Client: The target is a phosphoesterase from Halanaerobiales, possibly one domain of a longer protein. Its sequence: MKIAVISDSHGSLEAWEKAEKYFNDTDLVLHAGDILYHGSRNPLPAGYNTIALTEKINEATKESYNLLAVQGNVDSLVDNWVLPYPLPGYAIYDNKGFRIVIYHGHQHETLEERLDFGRRFGADLVVFGHTHLPLLEEKDGVILLNPGSIALPKQEPSVPTMAMIEDNEIRIFNLDNGDTIYSLKR
The starting template is an antibody Fv, numbered straight along each chain as shown: VH: QVQLVESGGGSVQPGRSLRLSCEASGFTFSYYNMHWVRQPPGKGLEWVSSIRKGGGTAAYADSVKGRFTISRDNARNSLYLQMNSLRLEDTAFYYCAKLDLGGLFSSYYSDYWGQGTLVTVSS VL: QSVLTQPPSASGTPGQRVTISCSGSSSDLESYDFYWYQQLPGTAPKLLIYRDDERPSGVPDRFSGSRSGTSASLAISGLRSEDEADYYCAAKEIWSVYNLVFGTGTKVTVL

Backbone model:
């Protein structure tokens, strides 16, 4: 199983194209929301271009990789007319009983609330975004993963990040240079 | 002190049924997937069945599929194995096991087994 | 279905190193983690090695695991009389809850 995990792209085609280099031979790409728009509380990210990013998503997801994305608090209802499918509030992916629950996470304020949300669905892995802060933790049999933002990182040092689930590992890495920031090996 | 205590084993004739129980303590039972593993006397280990933490999805070895049903009651911290249409080859010690196999990625590995309950199928 | 084959027996004298092989015949096992269990007579299995080469707390460092492709190996260095037991490898698919596979088992005798 090979899964790329991104979040909070906020309309940056430039950031998406950097992340896309890691999507080769993936079974799935997960996007935890806030896809096309910067949002009223964020600056415009480098390479902000909603039309071009919409075209990229539609072309690539038909021919290059499988995308499963959820609706973030910045995402718009009009995107349902232009994206490949209407964005759900949450989604569940089950790989042979290993259950991934993905949502944006803006519905909750604390990590414990997000953990409890995952437990409602019997999750082994909860993927969320919203905070723009990479996080990789395990608590009582549930993995909590925030890949951070590919476009508008808020951690220090401020570098764009994404995650990869591959082989026996989940890792979060610096999108610009590929250096691992956090990892869990199974 | 994690404990898993199996019960419900016994001697039965072929074609009859038994229900095994496993009572769990010392951990939050509903957080973990659970397993049944069996061992015929003097022979090797064989996986029988697994059930997800929520209890809604389960898997079975081909040798027991359609005859055995795994279930759990998270409010009672209990795991069950309903064994129908029992055969001579089902004779074994049956272990209840918590096989998180390293707690996913945790350094707190927590693989626990009960002591087993014997099921004998003979005519 | 995948099969994990072990030698039926192995033996050594106290202080020797004993190695137990676990051979998988299916390429599907490349996506699995390997585990080792010790079973003393009349007891439940005890985990010795998880995720190919890791030891749980309380397992002596004279037990070591290794992996090559779809095959695994357990080494017992400094063999002791209390190591006389049955040893099972096992494999589980990494991103799955199901399909745990046990090896055929090896009886280790201390001479």
């Amino acid at each position: 199983m090979k899964i790329a995990v991104i979040s909070d792209s906020h309309g940056s085609l430039e950031a998406w194209e950097k992340a896309e280099k890691y999507f080769n031979d993936t079974d799935l790409v997960l996007h935890a929301g806030d896809i096309l728009y910067h949002g009223s509380r964020n600056p415009l990210p480098a390479g902000y271009n909603t039309i071009a990013l919409t075209e990229k998503i539609n072309e690539a997801t038909k021919e290059s990789y499988n995308l499963l994305a959820v609706q973030g608090n910045v995402d718009s209802l009009v995107d349902n007319w232009v994206l490949p499918y209407p964005l759900p509030g949450y989604a569940i992916y089950d790989n042979k009983g290993f259950r991934i629950v993905i949502y944006h996470g803006h519905q909750h304020e604390t990590l414990e609330e997000r953990l409890d949300f995952g437990r409602r669905f019997g999750a082994d892995l909860v993927v969320f975004g919203h905070t723009h802060l990479p996080l990789l933790e395990e608590k009582d049999g549930v993995i909590l993963l925030n890949p951070g933002s590919i476009a508008l990182p808020k951690q220090e040092p401020s570098v764009p990040t994404m995650a990869m689930i591959e082989d026996n590992e989940i890792r979060i890495f610096n999108l610009d240079n590929g250096d691992t920031i956090y990892s869990l090996k199974r | 002190q994690v404990q898993l205590v199996e019960s419900g084993g016994g001697s039965v004739q072929p074609g009859r049924s038994l229900r095994l129980s496993c009572e769990a303590s010392g951990f939050t039972f509903s957080y973990y997937n659970m397993h049944w593993v069996r061992q015929p006397p003097g022979k090797g280990l064989e996986w029988v069945s697994s059930i997800r933490k929520g209890g809604g999805t389960a898997a079975y070895a081909d040798s027991v599929k359609g005859r055995f049903t795994i279930s759990r009651d998270n409010a009672r911290n209990s795991l069950y194995l309903q064994m129908n249409s029992l055969r001579l080859e089902d004779t074994a010690f049956y272990y209840c096991a918590k096989l998180d196999l390293g707690g996913l990625f945790s350094s707190y590995y927590s693989d626990y087994w009960g002591q087993g309950t014997l099921v004998t199928v003979s005519s | 279905q995948s099969v994990l084959t072990q030698p039926p027996s192995a033996s050594g004298t106290p202080g020797q190193r004993v190695t137990i092989s676990c051979s998988g015949s299916s390429s599907d096992l490349e996506s699995y983690d390997f585990y080792w269990y010790q079973q003393l007579p009349g007891t439940a299995p005890k985990l010795l090695i998880y995720r190919d080469d890791e030891r749980p707390s309380g397992v002596p460092d004279r037990f070591s695991g290794s992996r090559s492709g779809t095959s695994a190996s357990l080494a017992i260095s400094g063999l002791r009389s209390e190591d006389e037991a049955d040893y099972y490898c096992a494999a589980k698919e990494i991103w799955s809850v199901y399909n745990l596979v046990f090896g055929t088992g090896t009886k280790v005798t201390v001479l």
Consultant: Every structure here is a model, and every effect on binding is a prediction scored from such models, not a measurement.

Client: Start with heavy-chain K53Q, in CDR-H2. In the template, K53 forms a salt bridge with the target's D124, hydrogen-bonds to the backbone of A123 and packs against G122. Would K53Q tighten or loosen the grip on the target?

Consultant: Loosen it, according to the predictions, so K53 stays. The model can't place Q53 with confidence, so there are no new contacts to read. The likely reason is charge: glutamine is polar but neutral, and can't form a salt bridge with D124.

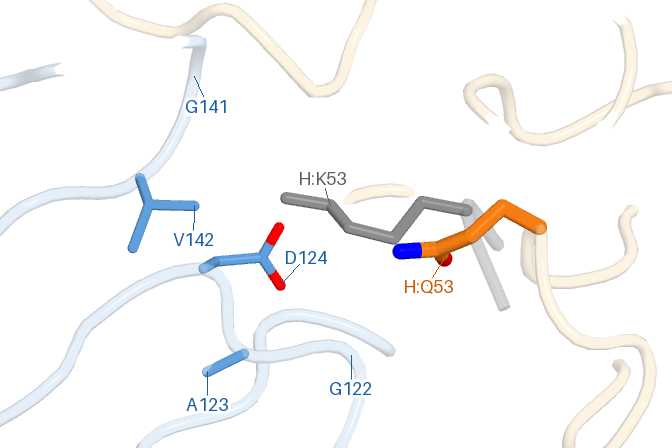
Close-up of heavy-chain K53Q, with the old side chain in gray, the new one in orange and target residues G122, A123, D124, G141 and V142 in blue. Each close-up shows one of several predicted models, with close polar atoms joined by dashes; the text counts only contacts that most of the models share.

Client: Next is light-chain S96N, in CDR-L3. S96 hydrogen-bonds through its side chain to the backbone of the target's K96. Would you expect S96N to destabilise the binder–target complex?

Consultant: No, the complex is predicted to be stabilised, and N96 enters the template. N96 gives up the hydrogen bond and packs against K96 instead. Nearby, light-chain K92 no longer sits close to R186, a like charge, although I94 loses its packing on D167 and W95 its packing on E169. Asparagine is larger than serine and still polar, which probably lets it cover more of the lysine.

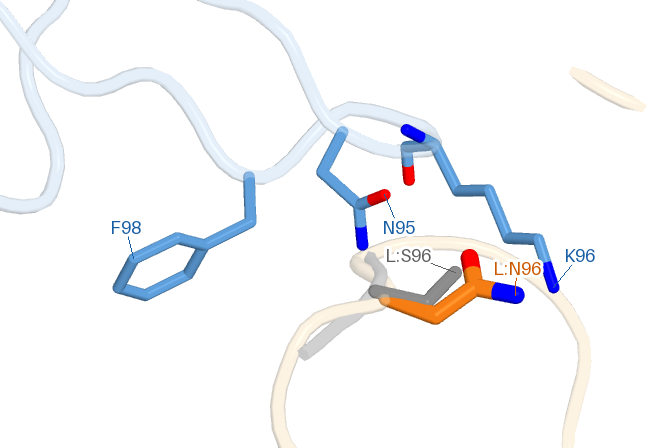
Close-up of light-chain S96N beside target residues N95, K96 and F98.

Client: Now a pair: heavy-chain G54K in CDR-H2 and light-chain R51K in CDR-L2. G54 makes no steady contact with the target, while R51 packs against R186. Kindly let me know what you would expect the pair to do to the strength of binding, if anything.

Consultant: Probably weaken it, so the template is unchanged. K54 does find contacts in the model: a hydrogen bond to the backbone of R119, and packing on R120 and G122. K51, however, loses its hold on R186. K54 also brings a positive charge towards two arginines, which may offset what it gains, but this mutant can't say which mutation matters more.

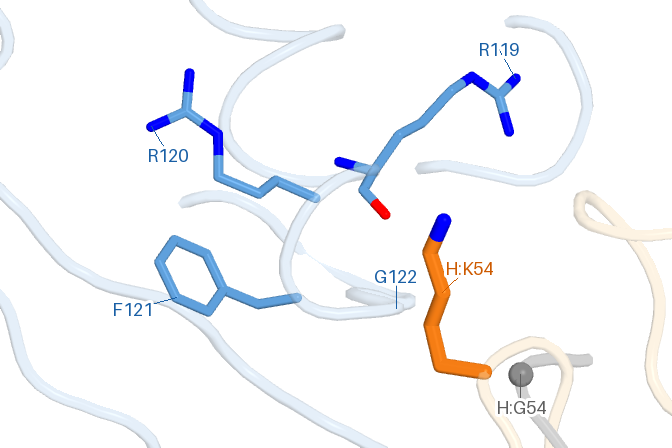
Close-up of heavy-chain G54K beside target residues R119, R120, F121 and G122.

Client: Here is a triple mutant: heavy-chain G102P in CDR-H3, light-chain D33Y in CDR-L1 and light-chain E93D in CDR-L3. G102 has no steady contact, D33 only grazes N168 and R186, and E93 forms a salt bridge with K96. Is this a gain-of-affinity combination?

Consultant: No, it is predicted to reduce affinity by a large margin, and none of the three is kept. None of the new residues is placed confidently. One plausible factor is that D33Y removes a negative charge close to R186, but with three mutations made together the blame can't be assigned.

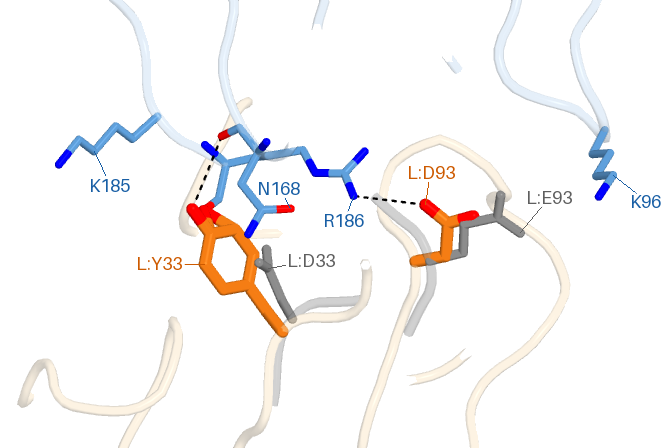
Close-up of light-chain D33Y and E93D beside target residues K96, N168, K185 and R186.

Client: Take heavy-chain R52K, in CDR-H2. R52 forms a salt bridge with D124, hydrogen-bonds to the backbone of G97 and G122, and packs on G97 and R99, even though R99 carries the same charge. Is this binder improved by R52K?

Consultant: It appears not; binding is predicted to worsen, and R52 stays. The model has no reliable position for K52. Since lysine keeps the positive charge, charge alone doesn't account for the loss. Arginine can make more hydrogen bonds at once, which probably matters for a residue with this many partners.

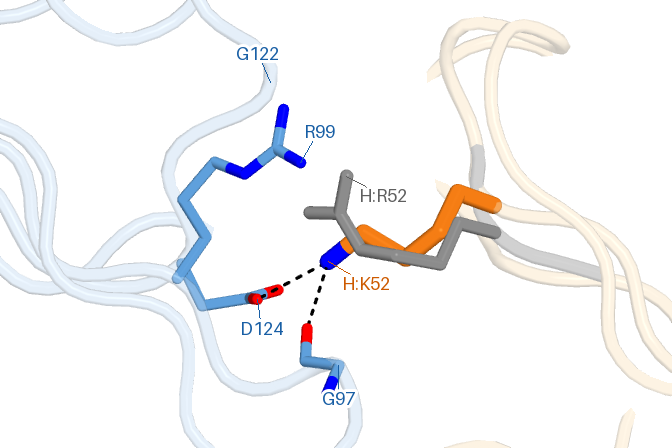
Close-up of heavy-chain R52K beside target residues G97, R99, G122 and D124.

Client: Another triple: heavy-chain G55L in CDR-H2, heavy-chain L104I in CDR-H3 and light-chain Y98L in CDR-L3. G55 makes no steady contact, L104 skims E138, K185 and R186, and Y98 packs on K96 and G97. Would these tighten or loosen the grip on the target?

Consultant: Tighten it, by prediction, so all three join N96 in the template. I104 now packs on F98 and R186. L98 keeps G97 but lets go of K96, and L55 still touches nothing steadily. Elsewhere, light-chain E93 gains packing on K96, while W95 loses a backbone hydrogen bond to N95. The clearest local gain is a nonpolar side chain meeting F98 at position 104, though the three mutations aren't separated.

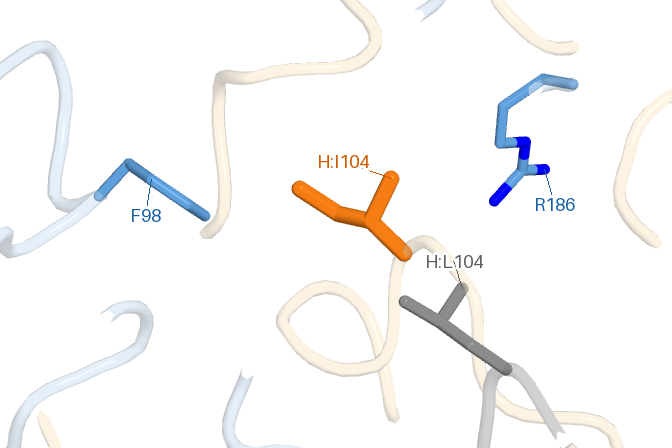
Close-up of heavy-chain L104I beside target residues F98 and R186, with the old binder laid onto the new pose.

Client: Now heavy-chain I104L with light-chain N96S, which puts the starting residues back at both positions. I104 packs on F98 and R186, and N96 packs on K96. Would you expect this pair to destabilise the binder–target complex?

Consultant: Yes, the complex is predicted to be strongly destabilised, so I104 and N96 both stay. L104 shifts to I143 and R186, losing F98, and S96 returns to its hydrogen bond with the backbone of K96. Heavy-chain K53 gains a hydrogen bond to the backbone of G141, but R52 loses packing on G97 and F105 loses packing on R186. The lost contact with F98 may contribute, though the shares of the two mutations remain unknown.

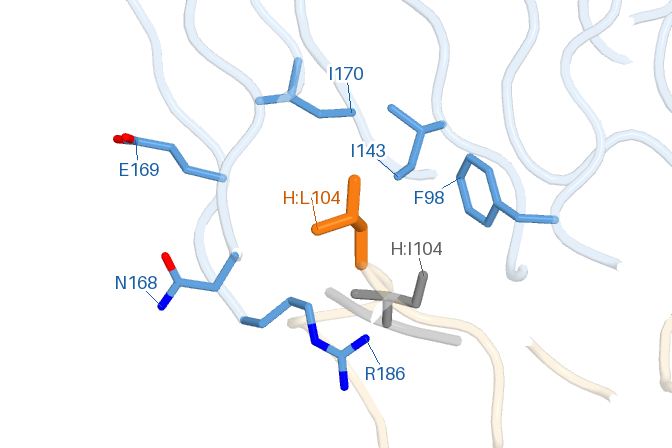
Close-up of heavy-chain I104L beside target residues F98, I143, N168, E169, I170 and R186.

Client: Heavy-chain G54K returns, this time alone. G54 still has no steady contact with the target. Kindly let me know what you would expect G54K to do to the strength of binding, if anything.

Consultant: Probably nothing, so the template keeps G54. K54 packs on G122. Heavy-chain G102 gains a backbone hydrogen bond with G141, and I104 and F105 each gain one to E138. Against that, light-chain E93 loses its packing on K96, and V97 its backbone hydrogen bond with K96. Gains on one chain and losses on the other may roughly cancel.

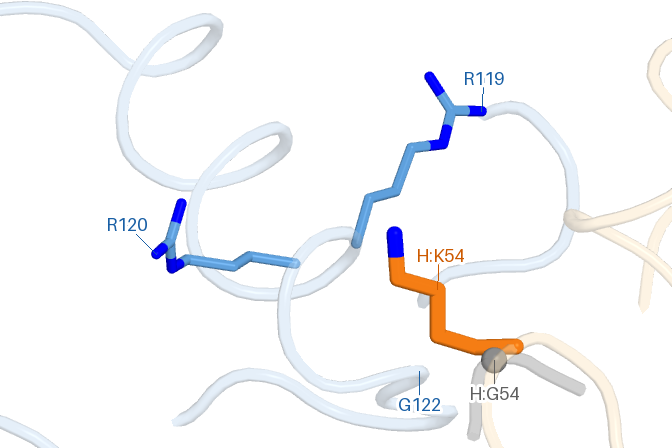
Close-up of heavy-chain G54K beside target residues R119, R120 and G122.

Client: Consider heavy-chain Y31M in CDR-H1 together with heavy-chain F105V in CDR-H3. Y31 packs on R119, and F105 packs on I143, I170, L184, K185 and R186. Is this a gain-of-affinity pair?

Consultant: No, it is predicted to reduce affinity greatly, and both old residues stay. Neither new side chain has a dependable position in the model. Both mutations replace an aromatic ring, and valine is much smaller than phenylalanine, so lost nonpolar contact is a fair guess. The pair alone doesn't show which position is responsible.

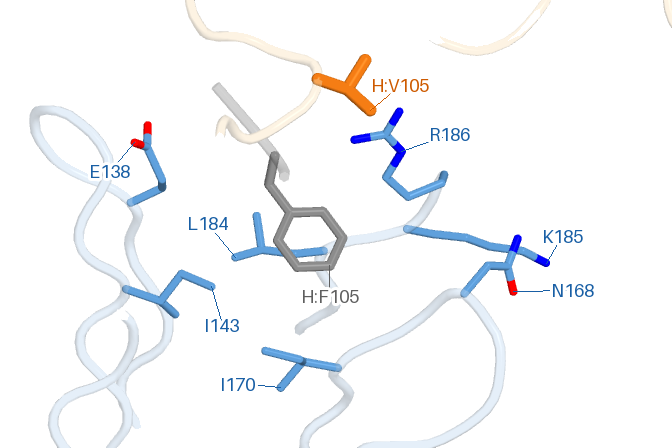
Close-up of heavy-chain F105V, laid onto the earlier design's pose, beside target residues E138, I143, N168, I170, L184, K185 and R186.

Client: Three on the light chain: D33W in CDR-L1, R51Q in CDR-L2 and N96W in CDR-L3. In this template D33 forms a salt bridge with R186, R51 packs on R186, and N96 packs on K96. Is this binder improved by them?

Consultant: It appears not; binding is predicted to be far worse, and the template stands. None of the three new side chains is placed with confidence. Tryptophan can't replace the negative charge that D33 offers R186, which may be part of the problem, but the mutations aren't separated.

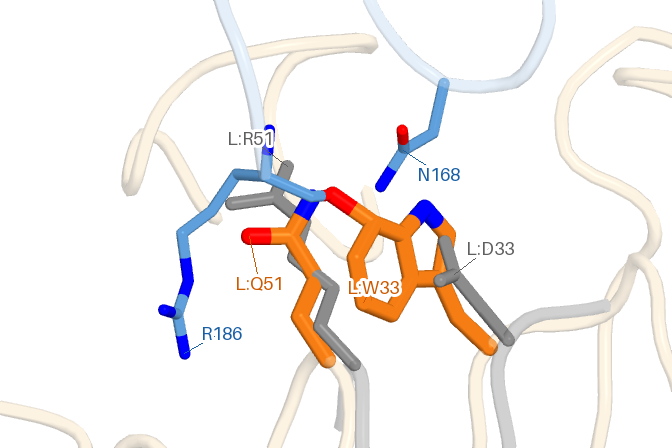
Close-up of light-chain D33W and R51Q beside target residues N168 and R186.

Client: A conservative one: light-chain I94V, in CDR-L3. I94 makes only slight contact with D167. Would I94V tighten or loosen the grip on the target?

Consultant: Loosen it, by prediction, so I94 stays. The contacts at position 94 don't explain this, because V94 actually packs on R186. Heavy-chain K53 also gains packing on D124, and S106 a backbone hydrogen bond to E138. The losses are next door on the light chain: V97 drops its backbone hydrogen bond with K96, and L98 its packing on G97. Those may outweigh the gains.

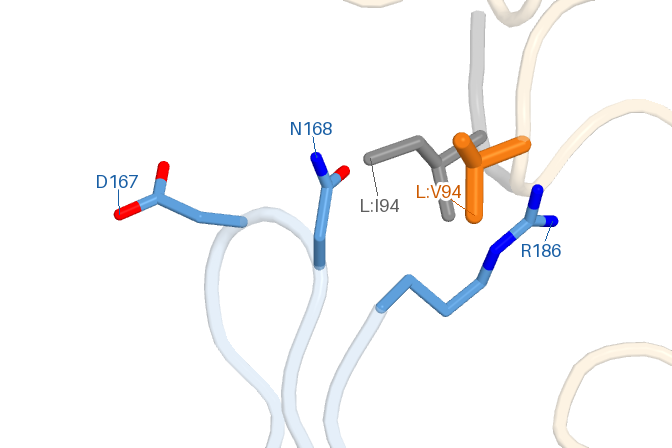
Close-up of light-chain I94V beside target residues D167, N168 and R186.

Client: Then heavy-chain F105V by itself. F105 packs on I143, I170, L184, K185 and R186. Would you expect F105V to destabilise the binder–target complex?

Consultant: Yes, the complex is predicted to be strongly destabilised, and F105 stays. V105 has no trustworthy placement. With no second mutation to share the blame, the loss belongs to this position: valine is probably too small to fill the space of the phenylalanine ring. It also means F105V is enough to sink the earlier pair with Y31M, whose own effect remains unknown.

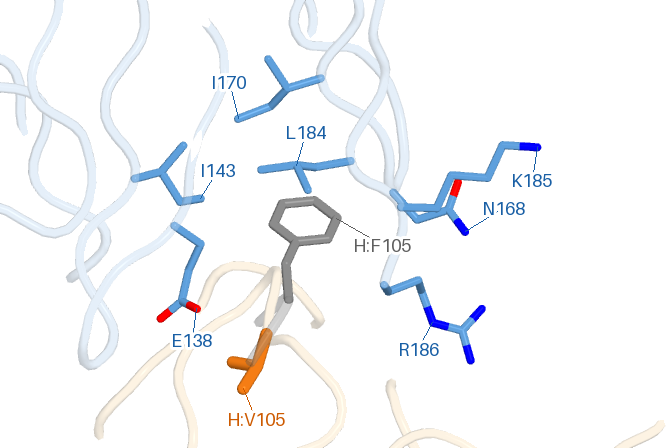
Close-up of heavy-chain F105V beside target residues E138, I143, N168, I170, L184, K185 and R186.

Client: Next, heavy-chain I104V and light-chain I94T, both in third CDR loops. I104 packs on F98 and R186, and I94 skims D167. Kindly let me know what you would expect the pair to do to the strength of binding, if anything.

Consultant: Probably weaken it a great deal, so both isoleucines stay. V104 keeps R186 but loses F98. T94 packs on R186 and makes a backbone hydrogen bond to it, while light-chain K92 now sits near R186 with a like charge. Both mutations cut nonpolar surface, a likely cost, though how it divides between them is unclear.

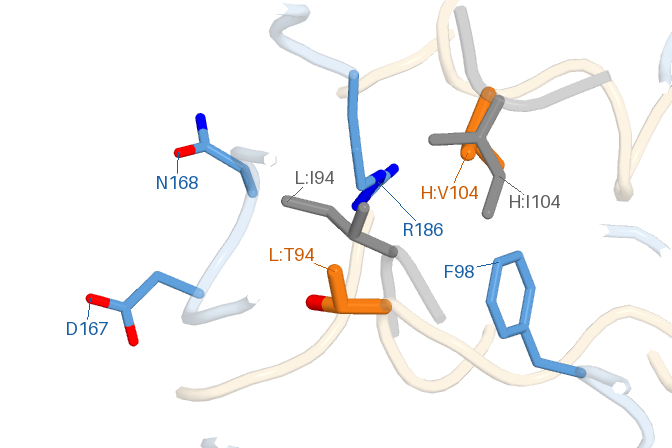
Close-up of light-chain I94T and heavy-chain I104V beside target residues F98, D167, N168 and R186.

Client: Now light-chain R51K in CDR-L2 with light-chain L98A in CDR-L3. R51 packs on R186, and L98 packs on G97. Is this a gain-of-affinity pair?

Consultant: No, it is predicted to reduce affinity, and neither is adopted. K51 merely brushes R186, and A98 has no steady contact. Packing also goes missing between heavy-chain R52 and G97, light-chain W95 and I165, and light-chain V97 and F98. Alanine offers less nonpolar surface than leucine, which may contribute, but R51K could as well.

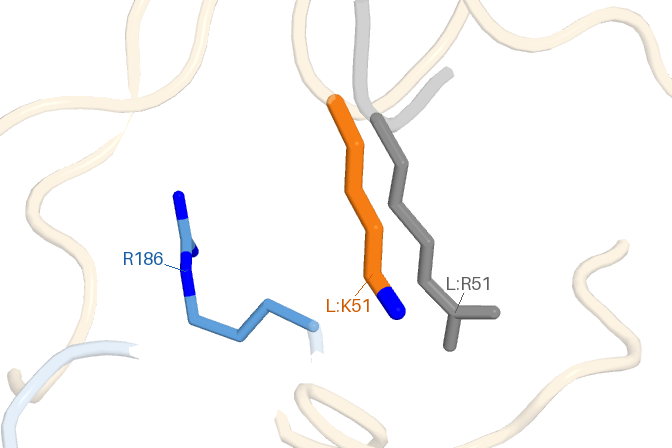
Close-up of light-chain R51K beside target residue R186.

Client: Try heavy-chain T57D in CDR-H2 with heavy-chain S106M in CDR-H3. T57 lightly touches R99, and S106 hydrogen-bonds to E138. Is this binder improved by the pair?

Consultant: It appears so, by prediction, and both enter the template. D57 forms a salt bridge with R99, although D94, a like charge, is close by. M106 only grazes E138 and G141. Heavy-chain K53 gains a hydrogen bond to the backbone of G141, and light-chain W95 a backbone one with F98. In exchange, R52 loses its hydrogen bond to the backbone of G122, V97 its backbone hydrogen bond with K96, and L98 its packing on G97. The new salt bridge is the likeliest source of the gain, but S106M isn't tested separately.

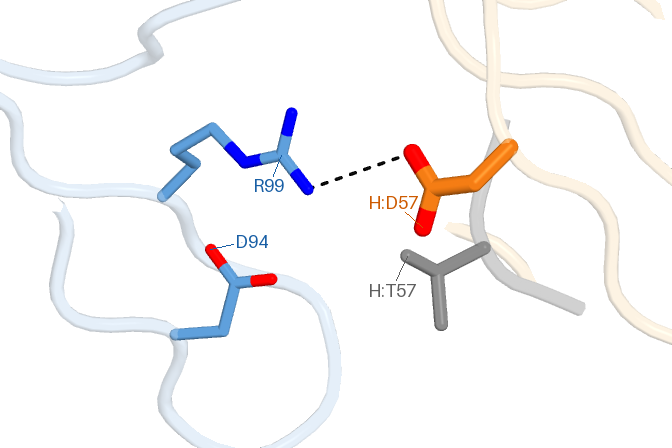
Close-up of heavy-chain T57D beside target residues D94 and R99.

Client: And light-chain D33N in CDR-L1 with light-chain E93Q in CDR-L3? D33 forms a salt bridge with R186; E93 forms one with K96 and packs on it. Would these tighten or loosen the grip on the target?

Consultant: Loosen it greatly, by prediction, so D33 and E93 stay. N33 has no steady contact, and Q93 just touches K96. Heavy-chain I104 and light-chain I94 lose their packing on R186, and V97 its packing on G97. Both mutations swap an acid for a neutral amide of similar size, so the missing negative charges are the probable cause.

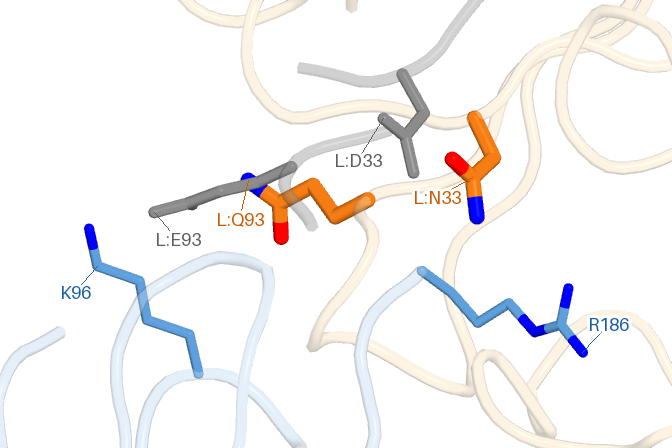
Close-up of light-chain D33N and E93Q beside target residues K96 and R186.

Client: Which design stands as the overall best?

Consultant: The template carrying heavy-chain G55L, T57D, L104I and S106M with light-chain S96N and Y98L. It is predicted to bind far better than the start, through a confidently modelled interface.
Its sequence: VH: QVQLVESGGGSVQPGRSLRLSCEASGFTFSYYNMHWVRQPPGKGLEWVSSIRKGLGDAAYADSVKGRFTISRDNARNSLYLQMNSLRLEDTAFYYCAKLDLGGIFMSYYSDYWGQGTLVTVSS VL: QSVLTQPPSASGTPGQRVTISCSGSSSDLESYDFYWYQQLPGTAPKLLIYRDDERPSGVPDRFSGSRSGTSASLAISGLRSEDEADYYCAAKEIWNVLNLVFGTGTKVTVL

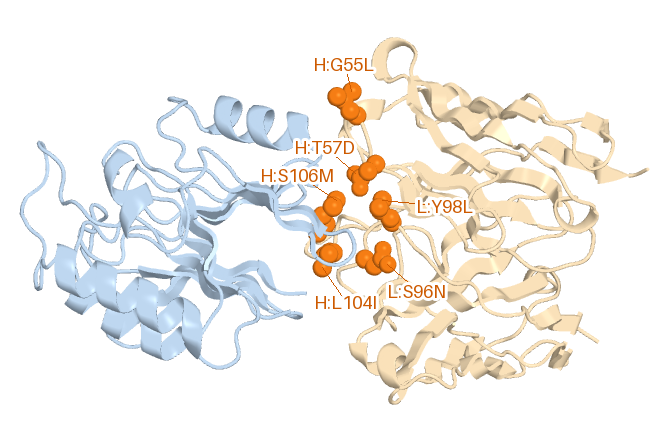
The whole final complex, with the target in pale blue, the binder in pale orange and the side chains that differ from the start as orange spheres.

Client: What, then, does this target want from a binder?

Consultant: The predictions favor matching its charges and covering its nonpolar patch. The firmest lessons come from mutations tested alone. Heavy-chain 105 needs a large aromatic side chain against I143, I170 and L184; valine is too small. Heavy-chain 52 wants arginine specifically, and heavy-chain 53 favors lysine over neutral glutamine, both facing D124. Light-chain 96 prefers asparagine to serine against K96, and light-chain 94 prefers isoleucine to valine. Heavy-chain 54 has little to offer: lysine there changes nothing by itself.

Other lessons rest on combinations, so hold them more loosely. Light-chain 33 and 93 should stay acidic, facing R186 and K96; every mutant that alters them fares far worse. Heavy-chain 57 appears to suit aspartate, opposite R99. Heavy-chain 104 favors isoleucine, which reaches F98 where leucine and valine don't. Arginine looks safest at light-chain 51, and leucine looks better than alanine at light-chain 98. Light-chain W95 makes many contacts but is never mutated, so its importance is only implied.

Above all, avoid neutralising the acids that face K96 and R186, or shrinking the side chains that cover the nonpolar patch.